User: What surface does this 63-residue minibinder cover on its target, a GbsR/MarR family transcriptional regulator from Actinomycetes?

Target: MEEEIIEMAVRTGLPRLTARVHLDLLLSEDGRRTAGELTRRLKVSPASVSVAVNYLVQHGYVRRERDPQRRRDIYVVDDDAWYHSIAISTRQTLEAAQAATSAAETSGLDTPVGQRLAKGGAFLERVSLDMMKSADRWRTLLA

Starting binder: MKKKEIKKLTKEMEKAFSQQLFNFLLWGLFFKEIDDDSDEVDEMIKYFEKAYKEFLKLLKELI

The two are predicted to dock like this:
């Protein structure tokens, strides 16, 4: 399961370490880690951790909080952060589905290429919406 | 539509779907670990993994 999830992430262009950082945060007791903790736990360089957490924050997978007492950043995953990341990726997937539908029209809906593009776009749209609906259900169960 | 344009589009579609699926599966794992061992979560994971494999078949027909 975990290795399959990491392999899926790598297929999207996500670096392997970034996926490992995300998973470590998700499986942590309170969903919280400092960069130092990640460096020690994953046995990688501080620079590599910095790149990974910045990516996760930029794409909405993780929040950055400041600990004013210790003057360091804490990286946090919580219920709403994951939901927002799914919502963002759903919108991106629907845009790709629309691009396929538009390409089908340009290619001609009576051509084999146009028909395959239309089928691909329709499939992607349906599955993407089904995933978002499932995420909505899961969010309700956790509330 | 040019073959290069179709190939670029299929890569964009696969990347987008893979990102959405990754987020979904990661959350499914988290959900199972802390509060819910329900067969329902397992069935949802299997369903969308199967959907991804079917989508890859559709993309192969475009190339």
């Amino acid at each position: 399961m975990e290795e399959e999830i990491i392999e899926m992430a790598v297929r999207t262009g996500l670096p392997r370490l970034t996926a490992r950082v995300h998973l470590d945060l998700l499986l942590s007791e309170d969903g919280r880690r400092t960069a130092g903790e990640l460096t020690r736990r994953l046995k990688v360089s501080p620079a590599s951790v910095s790149v990974a957490v910045n990516y996760l924050v930029q794409h909405g997978y993780v929040r950055r909080e400041r600990d004013p007492q210790r003057r360091r950043d804490i990286y946090v995953v919580d219920d709403d952060a994951w939901y927002h990341s799914i919502a963002i990726s759903t919108r991106q997937t629907l845009e790709a589905a629309q691009a396929a539908t538009s390409a089908a029209e340009t290619s001609g809906l009576d051509t084999p290429v146009g028909q395959r593009l239309a089928k691909g776009g329709a499939f992607l749209e349906r599955v993407s919406l089904d995933m978002m609906k499932s995420a909505d259900r899961w969010r309700t169960l956790l509330a | 539509m040019k073959k290069k344009e179709i190939k670029k589009l299929t890569k964009e579609m696969e990347k987008a779907f893979s990102q959405q699926l990754f987020n979904f599966l990661l959350w499914g794992l988290f959900f199972k670990e802390i509060d819910d061992d329900s067969d329902e979560v397992d069935e949802m994971i299997k369903y969308f993994e199967k959907a991804y494999k079917e989508f890859l078949k559709l993309l192969k027909e475009l190339i």

Advisor: It covers a broad, largely hydrophobic, helical surface. The binder's first helix runs from the target's Ala99 and Ala100, past a polar patch around Thr93, to Ile5 and Trp82. Its second follows the target from Trp138 to Arg116. All structures and binding effects here are computed, not measured.

User: Consider the binder substitutions L9F+S18P+E61M. Do they raise, lower, or preserve binding?

Advisor: They lower predicted binding sharply. Originally, binder Leu9 rests on target Ala99 and Ala100, binder Ser18 meets target Thr12, and binder Glu61 makes a backbone hydrogen bond to target Arg116. The variant cannot be placed reliably, so its contacts are unknown. Proline may disrupt the first helix, but this trial cannot separate the substitutions. The starting design remains the parent sequence, the best so far, on which the next trial builds.

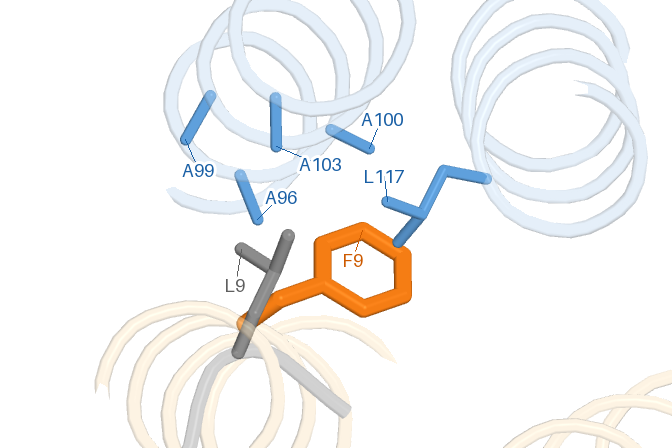
L9F near target Ala99, Ala100 and Ala103, with the old side chain gray, the new one orange and target residues blue. Throughout, dashed lines are the polar contacts of just the one model drawn; only those that persist from model to model count as bonds in the text.

User: Would Q19S+L58T be a step backward?

Advisor: Yes, modelled binding worsens. Binder Gln19 lies against target Thr12, and binder Leu58 against target Lys119 and Phe123. Their shorter replacements only graze the target, so lost packing at either site could be responsible.

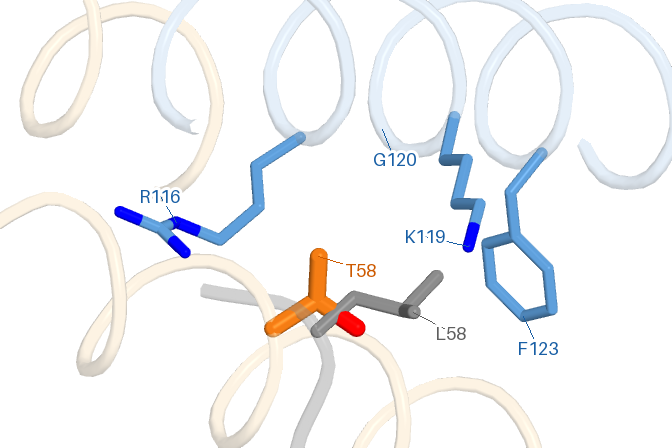
L58T beside target Arg116, Lys119, Gly120 and Phe123.

User: Is F55V deleterious to binding?

Advisor: Yes, it is predicted to be deleterious. Binder Phe55 covers target Gly120, Phe123 and Leu124, while valine reaches only the latter pair. Glycine leaves room on a helix surface, which the large ring probably fills better.

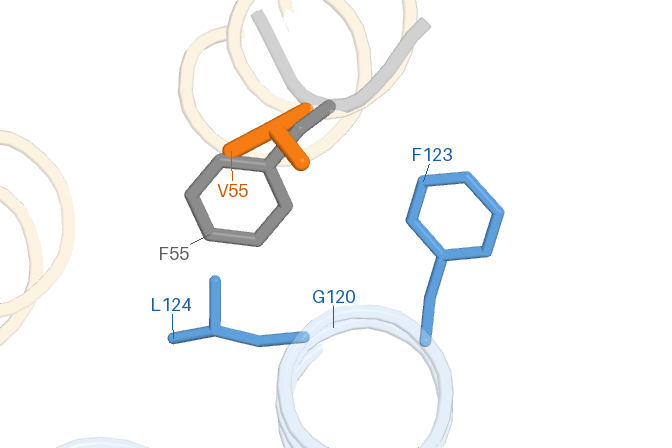
F55V with target Gly120, Phe123 and Leu124.

User: Does L26F+L62I weaken or strengthen binding?

Advisor: It strengthens computed binding, and both substitutions enter the parent sequence. Binder Phe26 keeps leucine's contacts with target Ile5, His22 and Leu26, trading Leu23 for Ala9. Binder Ile62 meets target Arg116 and Leu117 just as leucine does. The ring may fill its mostly nonpolar site more fully, though neither substitution is tested alone.

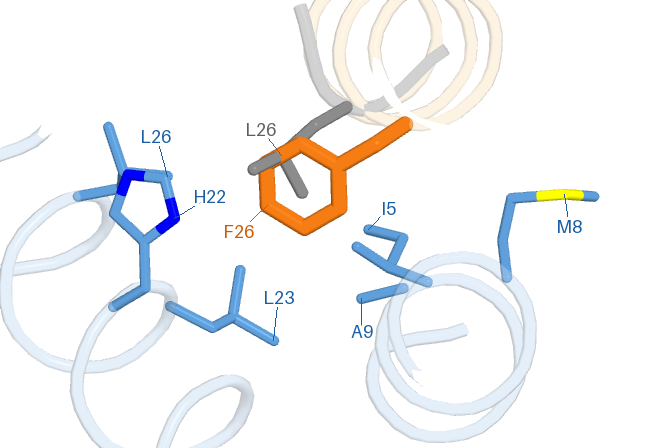
L26F among target Ile5, Ala9, His22, Leu23 and Leu26.

User: Is the K32L variant a weaker or stronger partner?

Advisor: Apparently neither, by prediction. Neither lysine nor leucine at binder position 32 holds a lasting target contact here, so the added hydrophobicity presumably has nothing to bury against. The parent sequence keeps lysine.

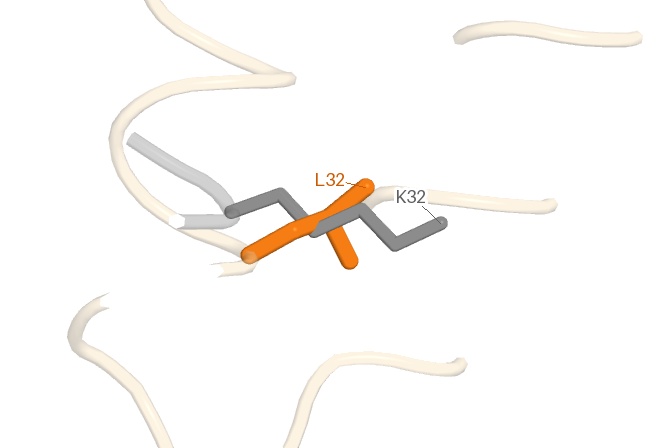
K32L, with no target residue near enough to draw.

User: What does Q20V do to affinity?

Advisor: It leaves predicted affinity about the same. Binder Gln20 hydrogen-bonds to target Thr90, Thr93 and Ser128. Valine gives up those bonds but still touches target Ser89 and Met131. Perhaps the bonds only just repay the cost of stripping water from glutamine. Valine is not carried forward.

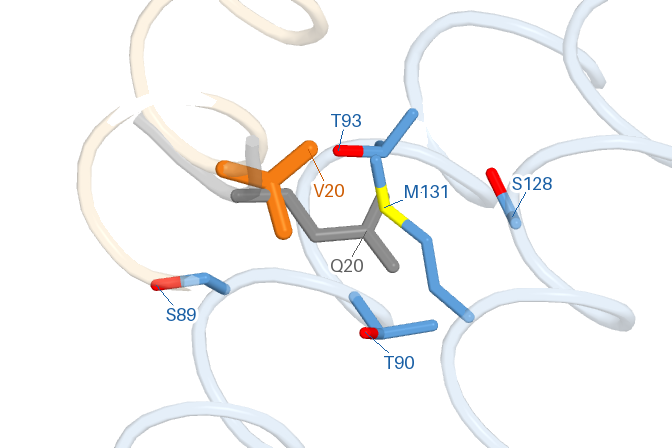
Q20V with target Ser89, Thr90, Thr93, Ser128 and Met131.

User: Consider L58Y. Does it raise, lower, or preserve binding?

Advisor: It roughly preserves modelled binding. Leucine's contacts with target Lys119 and Phe123 give way to tyrosine's with Arg116 and Gly120, including a hydrogen bond to the target's Arg116 backbone. That looks like an even exchange, and leucine stays.

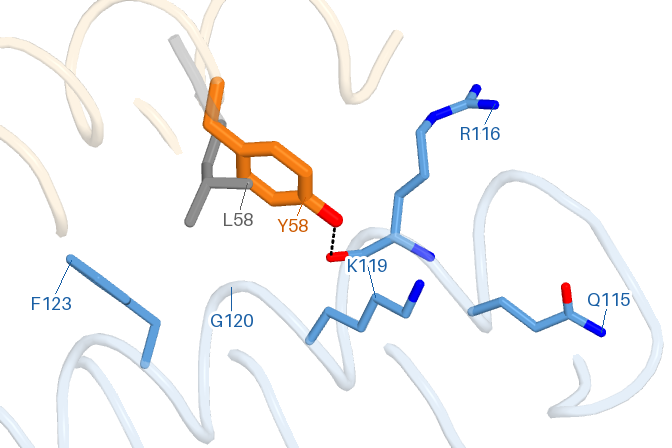
L58Y near target Arg116, Lys119, Gly120 and Phe123.

User: Would E33K be a step backward?

Advisor: No, a predicted step forward, and it joins the parent sequence. Binder Glu33 touches only target Met1. Lysine also reaches target Glu2, Ile5 and Leu27, forming a salt bridge with Glu2. A positive charge plausibly suits the target's glutamate-rich amino terminus better than another negative one.

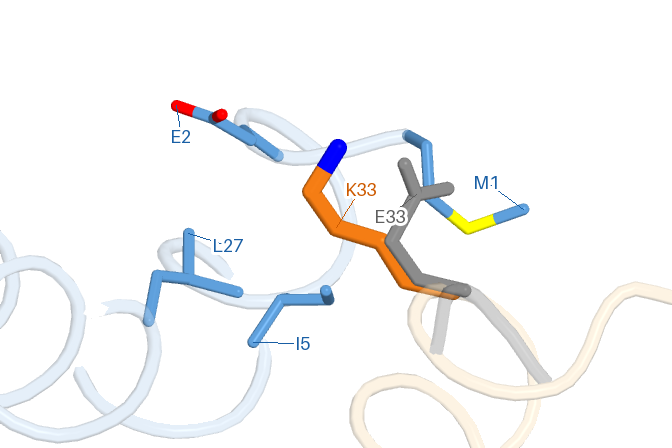
E33K beside target Met1, Glu2, Ile5 and Leu27.

User: Is A51I+F55R+E61H deleterious?

Advisor: Yes, computed binding suffers. Binder Ile51 loses alanine's contact with target Val127, and binder His61 loses the backbone hydrogen bond to target Arg116. Binder Arg55 keeps target Phe123 but exchanges Leu124 for Val127. A charge probably suits this nonpolar patch poorly, and F55V also argues for phenylalanine, although the other substitutions may contribute.

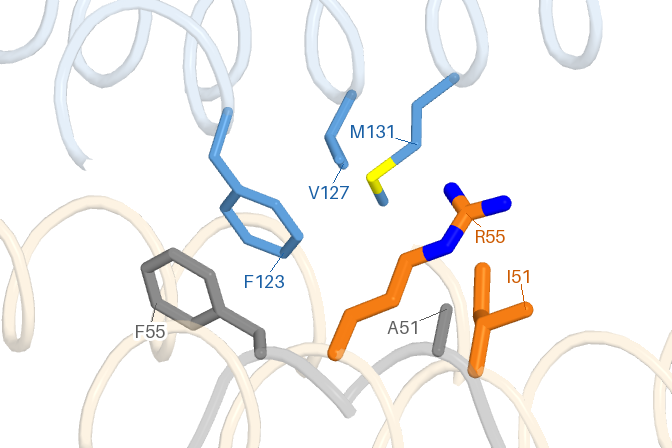
F55R and A51I near target Phe123, Val127 and Met131, with the old binder laid onto the new pose.

User: Does Q20T+K33N+A51Y weaken or strengthen binding?

Advisor: It weakens predicted binding. Binder Thr20 keeps a hydrogen bond to target Thr93 and adds one to the Ser89 backbone, losing those to Thr90 and Ser128. Binder Asn33 retains only target Met1, without the salt bridge, while binder Tyr51 touches target Phe123 as well as Val127. Since position 20 tolerates valine and E33K helps alone, losing the lysine is a reasonable suspect.

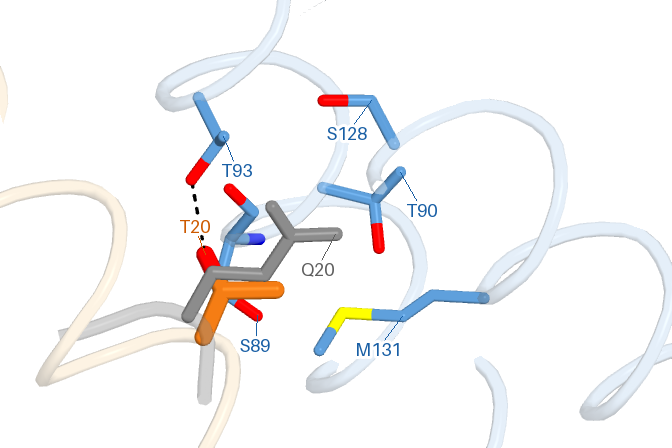
Q20T among target Ser89, Thr90, Thr93, Ser128 and Met131.

User: Is the F22H+I62E variant a weaker or stronger partner?

Advisor: Much weaker, the predictions suggest. Binder Phe22 leans on target Met8 and Arg11, whereas histidine hydrogen-bonds to target Thr12 and Tyr61. Binder Glu62 gains a salt bridge with target Arg116 but loses isoleucine's contact with target Leu117. The new polar bonds may not compensate for lost nonpolar packing and the burial of polar groups, though either site could dominate.

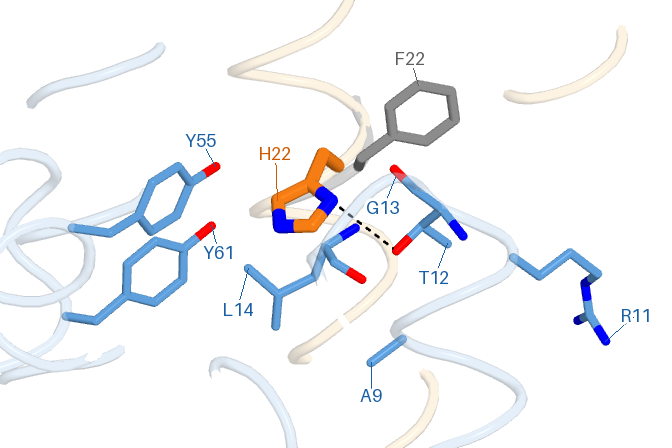
F22H near target Arg11, Thr12, Leu14 and Tyr61.

User: What does F24I+L25F+F31E do to affinity?

Advisor: It reduces expected affinity. Binder Phe24 spans target Met131, Ser134 and Trp138, while isoleucine meets Ile86 and Met131. Binder position 25 touches target Met8 either way. Binder Phe31 nestles against target Trp82, Trp138 and Leu142, of which glutamate keeps only Trp138. Thinner aromatic cover on this hydrophobic patch is a likely cause.

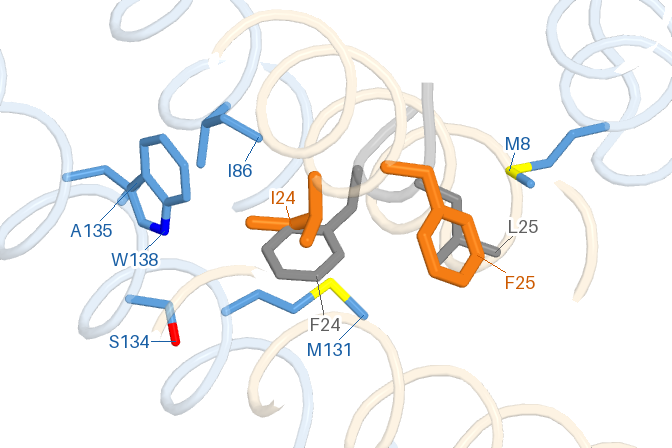
F24I and L25F with target Met8, Ile86, Met131, Ser134 and Trp138.

User: Consider F31M+A51G+E54L. Does it raise, lower, or preserve binding?

Advisor: It lowers modelled binding. Binder Met31 keeps target Trp138 and Leu142 but, like glutamate, misses Trp82. Binder Gly51 loses target Val127 and only brushes Phe123, which binder position 54 contacts before and after. Reduced packing and glycine's tendency to loosen helices could both matter.

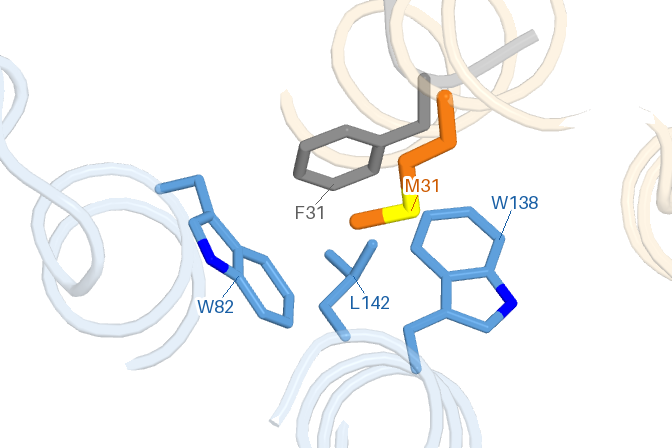
F31M beside target Trp82, Trp138 and Leu142.

User: Would F17H+F24P+F30L be a step backward?

Advisor: Yes, predicted binding worsens greatly, and the binder shifts on the target. Binder His17 keeps target Leu124 and Val127 but loses Met131. Binder position 24 moves from the target's Trp138 patch to Ala9, His22 and Tyr61, while binder position 30 leaves target Leu23, Leu26 and Leu27 for Trp138. Proline lacks the backbone hydrogen a helix needs and may distort it, but the simultaneous loss of three phenylalanines clouds the cause.

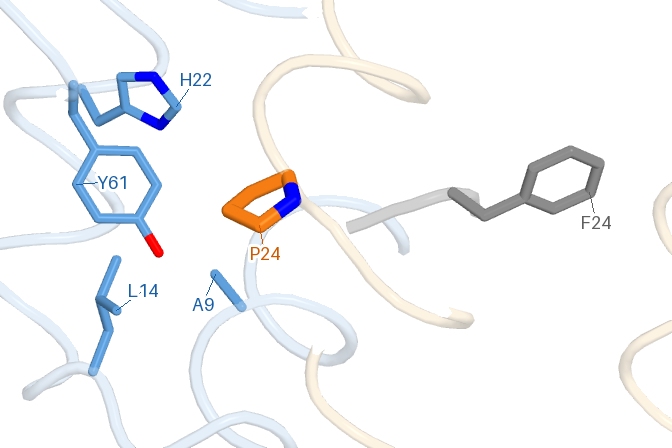
F24P near target Ala9, Leu14, His22 and Tyr61, with the old binder laid onto the new pose.

User: Is L29E+L58V deleterious?

Advisor: Yes, according to the predictions. Binder Leu29 lies on target Glu4 and Ile5, whereas glutamate meets Met8, and nearby binder Lys33 loses its salt bridge. Binder Val58 only skims target Lys119 and Phe123. Repulsion from the target's acidic terminus could contribute, as could a short side chain at 58, echoing the trial containing L58T.

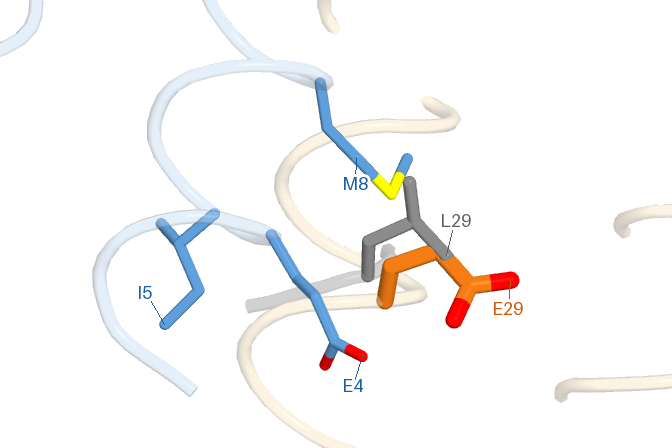
L29E with target Glu4, Ile5 and Met8.

User: Does L9V weaken or strengthen binding?

Advisor: Neither; computed binding is about steady. Binder Leu9 covers target Ala99 and Ala100, and valine covers Ala100 and Ala103. This alanine-rich surface seems to accept either aliphatic side chain. The parent sequence keeps leucine.

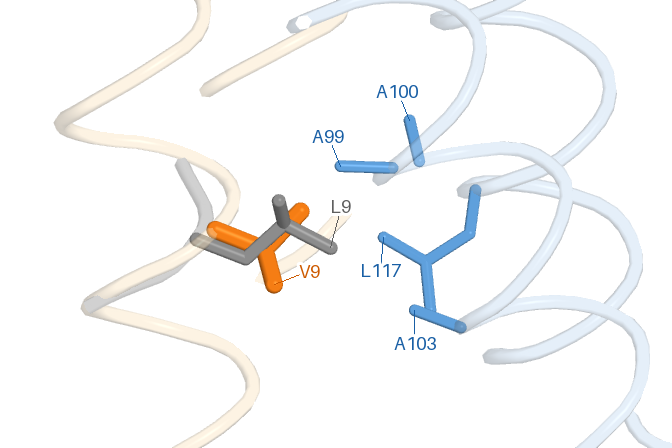
L9V near target Ala99, Ala100, Ala103 and Leu117.

User: Is the F22G+N23T+M44D variant a weaker or stronger partner?

Advisor: Stronger, it appears from the predictions, and all three substitutions are kept. Binder Gly22 gives up the ring's contacts with target Met8 and Arg11. Binder Thr23 trades asparagine's hydrogen bonds to target Ser85 and Ser89 for one to Tyr61, and fits against Tyr61, Ser85 and Ile86. Binder Asp44 loses methionine's contact with target Ser134 but stays against Trp138, adding a hydrogen bond to it and a salt bridge with target Arg137. These gains may outweigh the missing ring, though no substitution can be credited individually.

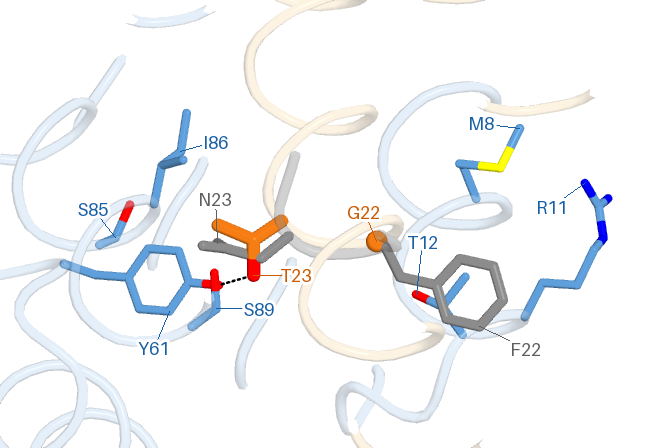
N23T and F22G among target Met8, Arg11, Tyr61, Ser85, Ile86 and Ser89.

User: Which design is best overall?

Advisor: The one carrying F22G+N23T+L26F+E33K+M44D+L62I. It is predicted to bind far better than the starting design, with a confidently modelled interface.

Final binder: MKKKEIKKLTKEMEKAFSQQLGTFLFWGLFFKKIDDDSDEVDEDIKYFEKAYKEFLKLLKEII

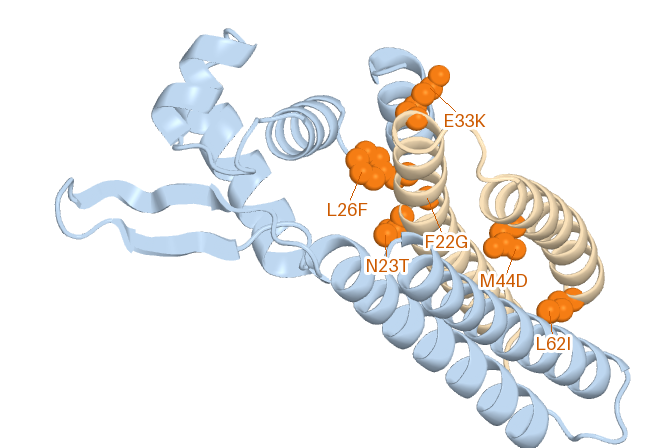
The whole final complex, with the target pale blue, the binder pale orange and side chains that differ from the start as orange spheres.

User: What does this target want from a binder?

Advisor: The predictions favor two intact helices with broad hydrophobic coverage. The clearest case is binder Phe55 against target Phe123 and Leu124. Combined substitutions suggest keeping binder Phe24 and Phe31 around target Trp138, binder Phe26 near target Ile5 and, less certainly, binder Phe17 and Phe30. They also favor alanine at binder position 51, leucine or something as large as tyrosine at 58, and an aliphatic residue at 62. Positions 9 and 20 tolerate valine.

Among polar contacts, they favor binder Lys33 near the target's acidic terminus, although its salt bridge is absent from the final model. Binder Thr23 by target Tyr61 and binder Asp44 by target Arg137 are favored as a set with binder Gly22.

The things to avoid, judging mostly from combined substitutions, are proline in the first helix, shorter side chains at 55 or 58, and charges in place of the hydrophobic residues at binder positions 29, 31, 55 and 62.